The target is ribosome maturation factor RimM from Bacteroidota.

Target sequence: MGSPNRAIELEDLLHVARLAKPHGIKGGVVLRWHAPFSFDSFVVDERPYLFVVSDGLPVPYRLSGIEETGKGITVVYFDGLDNPSQVEMLGGREVYAYPEAIDVEGAEYVQPDLLEALVGVELHDQHAELVGTIVNVADYSMNIVLTVERPDGREVLVPLSEELVVALPDEGHRSLQLEIPEGLLEVE

Starting minibinder sequence: MSRKEWLKLMRKKYIGYVESYQNLKRFEPELSDEEIVEILQEWYPKLNEEMARILLLIIEDMKQ

This is the structural model for those sequences.
Amino acid sequence: MGSPNRAIELEDLLHVARLAKPHGIKGGVVLRWHAPFSFDSFVVDERPYLFVVSDGLPVPYRLSGIEETGKGITVVYFDGLDNPSQVEMLGGREVYAYPEAIDVEGAEYVQPDLLEALVGVELHDQHAELVGTIVNVADYSMNIVLTVERPDGREVLVPLSEELVVALPDEGHRSLQLEIPEGLLEVE
Amino acid sequence: MSRKEWLKLMRKKYIGYVESYQNLKRFEPELSDEEIVEILQEWYPKLNEEMARILLLIIEDMKQ
Repeated sequence: MGSPNRAIELEDLLHVARLAKPHGIKGGVVLRWHAPFSFDSFVVDERPYLFVVSDGLPVPYRLSGIEETGKGITVVYFDGLDNPSQVEMLGGREVYAYPEAIDVEGAEYVQPDLLEALVGVELHDQHAELVGTIVNVADYSMNIVLTVERPDGREVLVPLSEELVVALPDEGHRSLQLEIPEGLLEVE
Repeated sequence: MSRKEWLKLMRKKYIGYVESYQNLKRFEPELSDEEIVEILQEWYPKLNEEMARILLLIIEDMKQ
């Protein structure tokens, strides 16, 4: 990955993390992953870009390094930013990445075409108990909400969050299984 | 308002484009300012020709 060679649109990027305090004396910055992303999901075989938001604009920063400390803290380093004073202004900013920089094999990211196919699929909870049938999927810019028709005919809204997915539909399993937070189905 | 004061205001309004310029200048120091801004217009379609001219004025002022 050299310099970005295409239009940079937030809608084409994944919202992966937020930057925090400088770390150490060589320009490291603590990076706090948004679920379900982690250091293990990040592809580090080249110098990928991270897009750090500045007044709503995704600004490309070229990585010179990324590491995980013994305490599981992620620290990133950027080309040309070599001391704490140079990176202090990055604290608190949201970070986006190309989808290609993320390995989703573990906590599967639900793709838009899979979302469309969810209509008509049964939803089950973490105990394999039927919640209802998905009758609509709404994607509010990374905020996916399922409308689920309960067996009694009532509709409930269930957020689709990748970290809560237990099982996705496949050829032999025509249902979605999510971990449902206690009380979500009881609130009107 | 003086030209200098106006450019300081525009620099704040253009802060993301200025940061992108600074990062790209570090990555590709051989590129001219005009070439960098042309690349930024490819990255950011909302950066039209009028805004690109303003960005070049901001960049020139930053060198003072």

Every structure and outcome here is a computed prediction, with nothing measured in a lab.

The first candidate puts K13L and Y44Q into the starting binder and is predicted to bind far worse. Binder Y44, in a loop, rests against target I8 and L57 and hydrogen bonds to the backbone of target P58, while K13, in helix 1, only grazes target D55. The mutant cannot be placed reliably on the target. Losing the aromatic ring is the likelier cause, though the mutations are not separated.

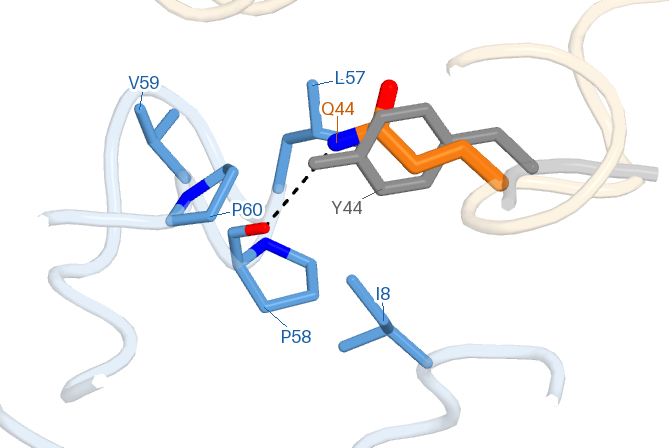
Y44Q beside target I8, L57 and P58, with the old side chain gray, the new one orange and target residues blue. Dashes in these pictures mark polar contacts in a single prediction; the description keeps to bonds found in a majority of the models.

Y17F and S20R, both in helix 1, are together predicted to be severely damaging. Binder Y17 lies against target L57, and S20 sits at the edge of target L57, V59 and P60. No dependable complex emerges. Arginine may be too bulky there, but the missing tyrosine hydroxyl could also matter.

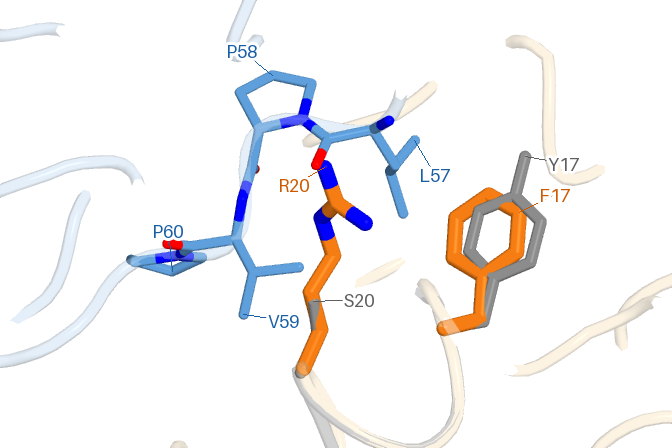
S20R and Y17F, laid onto the earlier design's pose, near target L57, V59 and P60.

With E19R alone, the binder is predicted to bind worse. Its helix 1 glutamate forms a salt bridge with target R93, hydrogen bonds to target S54 and Y61, and touches target V59. Arginine keeps the S54 and V59 contacts, but loses the Y61 bond and brings a positive charge near R93. Trading attraction for repulsion probably contributes to the decline.

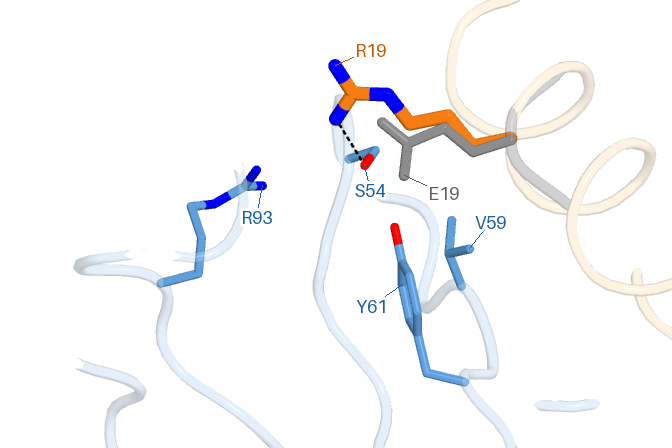
E19R with target S54, V59, Y61 and R93.

The next candidate combines S20A and R26L in helix 1 and is predicted to bind better. Binder R26 contacts target G80, whereas leucine lies against both D79 and G80. Binder A20 only brushes target V59, and binder F27 gains contact with target Y61. Improved packing and alanine's preference for helices may each help, but neither mutation can be credited alone. Both are carried forward in the new running best.

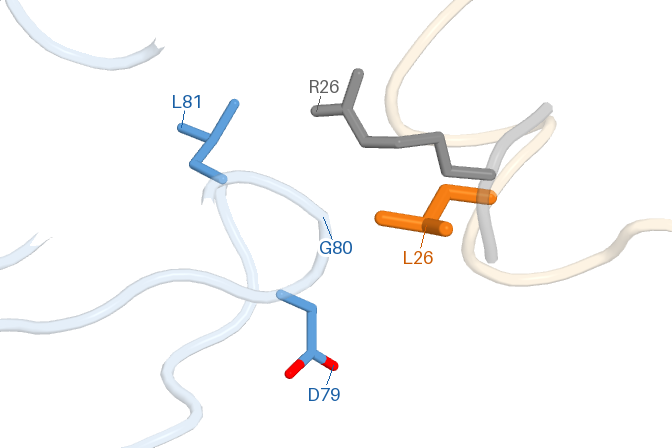
R26L next to target D79, G80 and L81.

Adding I15N and E19W to helix 1 is predicted to be highly damaging. Binder position 15 switches from packing against target D55 to hydrogen bonding with it. Tryptophan spreads over target S54, M89, L90 and R93, but gives up the glutamate's salt bridge and hydrogen bonds. Binder F27 also exchanges target Y49 for D79. Broader packing seems a poor substitute for the polar network, although I15N may share the blame.

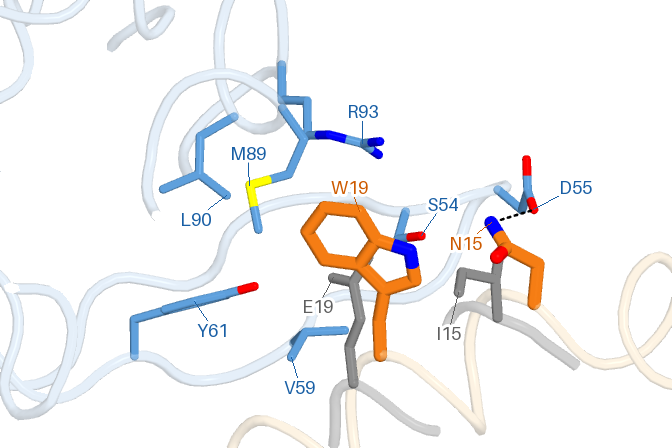
E19W and I15N among target S54, D55, Y61, M89, L90 and R93.

A candidate carrying just Y44A is predicted to bind far worse than the running best. Alanine has neither the ring that meets target I8 and L57 nor a hydroxyl to offer the backbone of target P58, and the binder's placement becomes uncertain. This isolated change suggests that the loop tyrosine is an anchor.

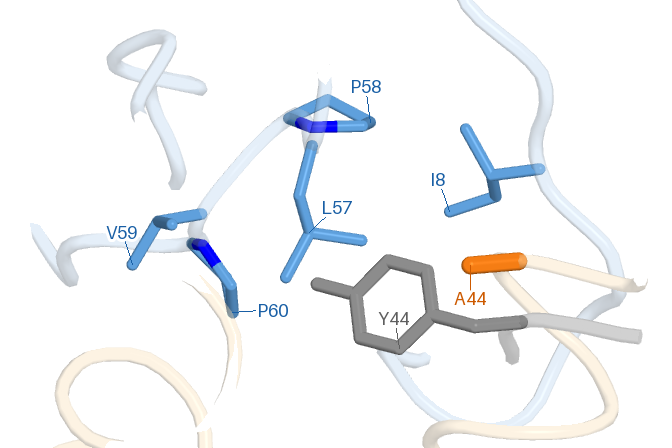
Y44A beside target I8, L57 and P58.

Pairing G16N with Y17Q gives a design predicted to bind far worse. In helix 1, binder G16 skims target S54, L57 and V59, and Y17 leans on target L57. There is no trustworthy arrangement from which to read new contacts. Asparagine may crowd a close approach that glycine permits, and glutamine may cover leucine less well than a ring does.

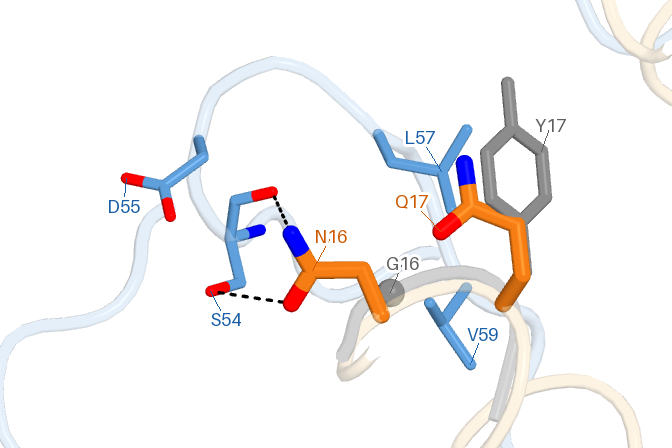
G16N and Y17Q near target S54, D55, L57 and V59.

F27L in helix 1, together with W43Y in helix 2, is predicted to be damaging. Binder F27 meets target Y49, Y61 and R62; leucine keeps R62 and reaches D79, but leaves both tyrosines. Binder Y43 preserves the tryptophan's packing with target P4, I8 and P60 and its hydrogen bonds to the P4 and I8 backbones, and adds a bond to target S3. Binder E19 loses its hold on target V59 and Y61. The contacts point toward F27L without proving it responsible.

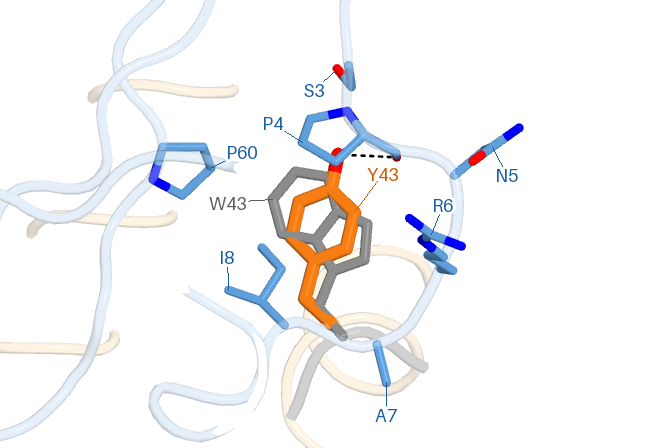
W43Y with target S3, P4, I8 and P60.

E19N is predicted to make the binder bind worse. Asparagine still hydrogen bonds to target S54 and touches V59, but this shorter, neutral side chain loses the links to target Y61 and R93. Since the decline needs no like charge, the glutamate's own interactions appear valuable.

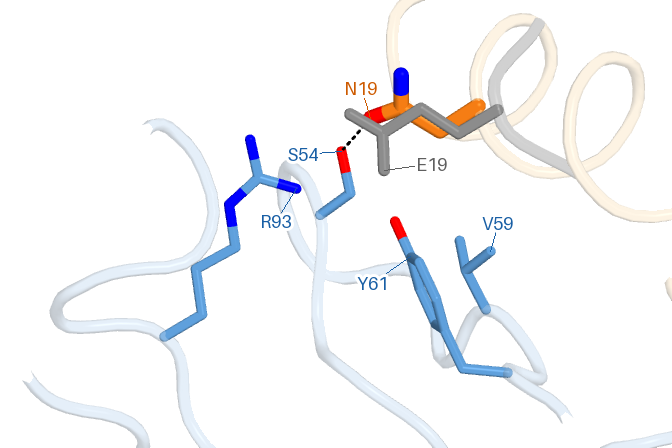
E19N facing target S54, V59, Y61 and R93.

The combination of E19R and N23S is predicted to be damaging. Binder R19 rests on target S54 and sits near the like charge of R93, without the glutamate's polar bonds. Further along helix 1, serine reproduces the asparagine's hydrogen bond to the backbone of target P60 and its contact with target Y61, while binder L26 gains target L81. E19R, already unfavorable alone, is the more plausible cause.

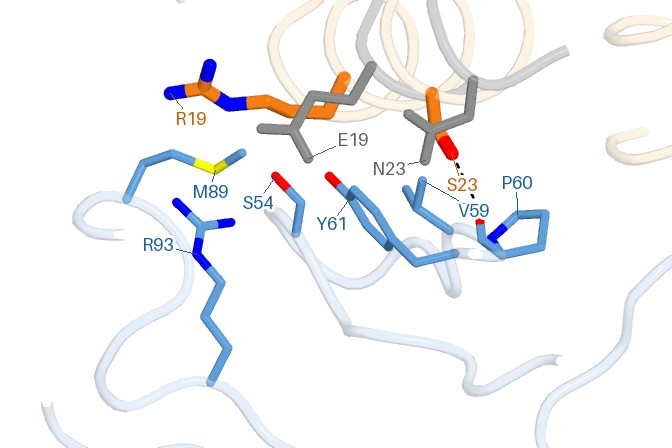
E19R and N23S with target S54, P60, Y61 and R93.

On its own, F27Q yields a candidate predicted to bind worse. The ring's packing against target Y49, Y61 and R62 gives way to glancing contacts, and binder E19 again loses target V59 and Y61. A flexible polar side chain seems ill suited to this aromatic patch, where packing may also steady the rest of helix 1.

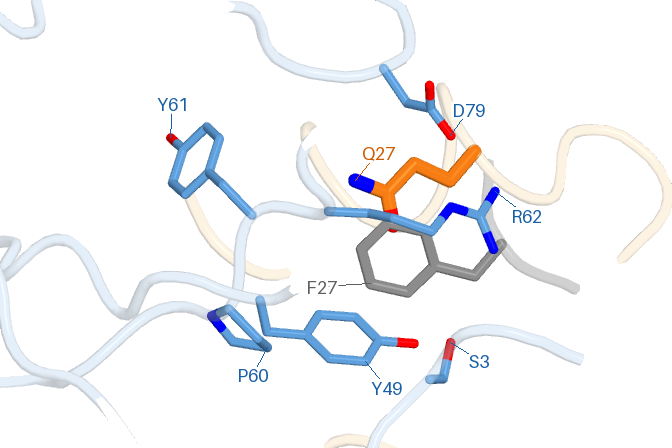
F27Q near target Y49, P60, Y61, R62 and D79.

At the same position, F27W is predicted to be advantageous. Tryptophan retains target Y49, Y61 and R62 and extends to target S3 and P60. Its larger flat surface probably fills the site more completely, as aromatic rings fit well against tyrosine, proline and arginine. W27 joins A20 and L26 in the running best.

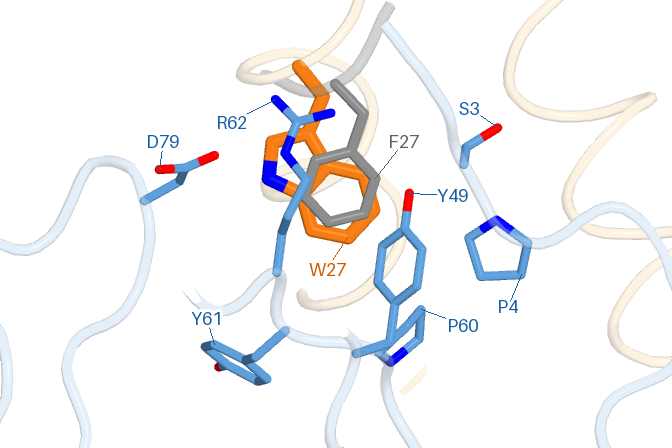
F27W near target S3, Y49, P60, Y61 and R62.

Next come W27M and Y44M, a pair predicted to bind far worse. They remove the binder's rings from the patch around target Y49 and Y61 and from the one at target I8 and L57, leaving no reliable bound position. Hydrophobicity without aromatic shape may be insufficient, though the earlier Y44A result suggests that losing Y44 could explain the drop by itself.

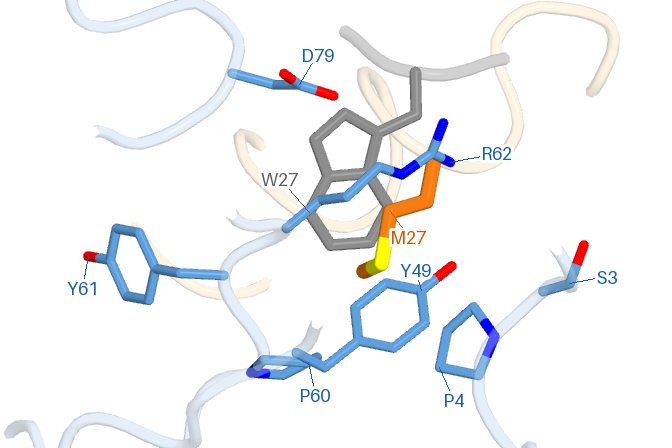
W27M beside target S3, Y49, P60, Y61 and R62.

Introducing I15P with E42K is predicted to be damaging. Binder I15 sits against target D55, whereas proline only skirts S54 and D55. In helix 2, binder position 42 stays on the fringe of target R6 and A7 with either charge. Proline may distort helix 1, and lysine may be unfavorable near R6, but these sparse contacts do not settle the cause.

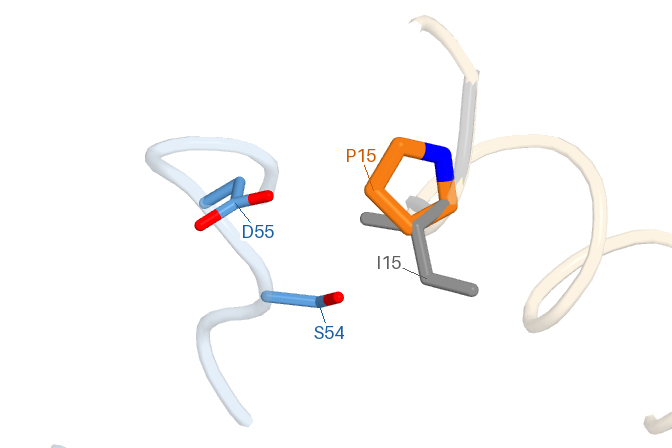
I15P next to target S54 and D55.

With N23D, the design is predicted to bind far worse. Binder N23 touches target Y61 and hydrogen bonds to the backbone of target P60; with aspartate, no convincing complex is found. A proline backbone can accept a hydrogen bond but cannot donate one. Asparagine and serine can both supply the donor, while charged aspartate cannot, which likely explains why a change of similar shape costs so much.

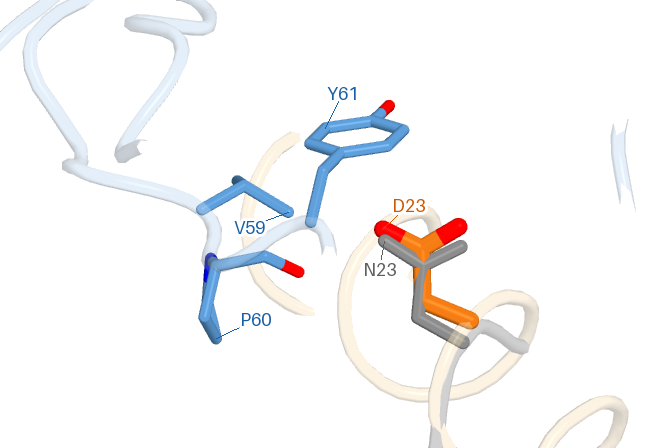
N23D with target V59, P60 and Y61.

N23S together with Y44F is predicted to bind worse than the running best. Serine again keeps the contacts with target P60 and Y61. Phenylalanine lies against target I8, L57 and P58 but lacks the hydrogen bond to the P58 backbone. Elsewhere, binder A20 and L26 gain target V59 and L81 respectively, binder W27 trades packing for a hydrogen bond with target S3, and binder E19 loses target V59 and Y61. The missing hydroxyl may matter, but a cost from serine cannot be excluded.

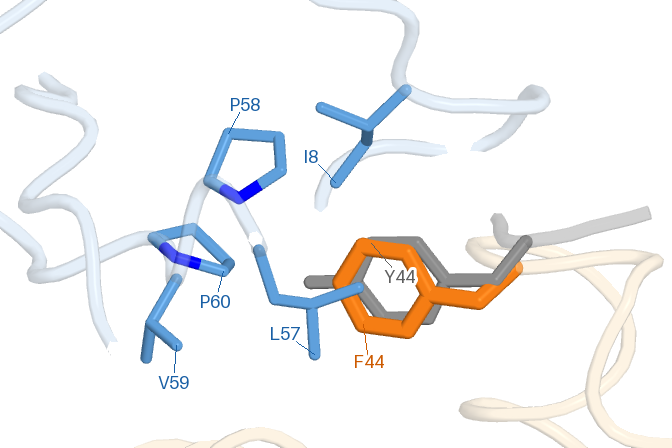
Y44F beside target I8, L57 and P58.

The overall best design carries S20A, R26L and F27W, and is predicted to bind far better than the start.

Final sequence: MSRKEWLKLMRKKYIGYVEAYQNLKLWEPELSDEEIVEILQEWYPKLNEEMARILLLIIEDMKQ

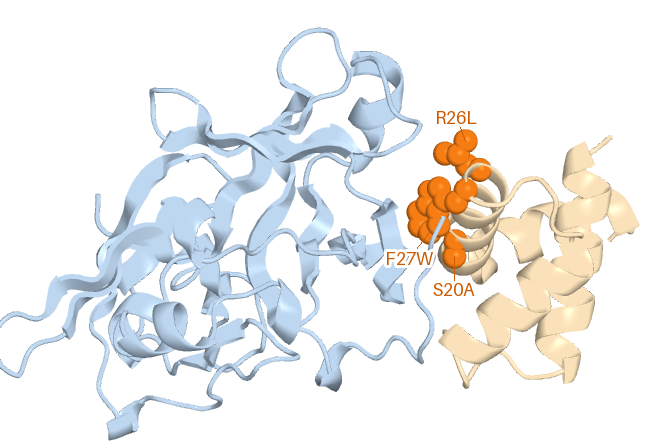
The whole final complex, with the target pale blue, the binder pale orange and the side chains from S20A, R26L and F27W as orange spheres.

Against RimM, the predictions favor aromatic anchors supported by well-matched polar groups. Binder position 27 does best with tryptophan against target Y49, P60, Y61 and R62. Binder W43 engages the target's N-terminal loop at P4 and I8, and binder Y44 covers target I8 and L57 while bonding to the P58 backbone. In helix 1, the predictions favor glutamate at 19 for target R93 and Y61, and a hydrogen bond donor at 23, with asparagine the best supported, for the backbone of target P60.

Around this core, they favor keeping binder I15 against target D55, Y17 against target L57 and a small G16, along with the pairing of A20 and L26. They argue against a neutral or positive residue at 19, aspartate at 23, and loss of the rings at 27 or 44. Larger side chains at 16 or 20 and proline at 15 also look worth avoiding, although that evidence comes only from paired mutations.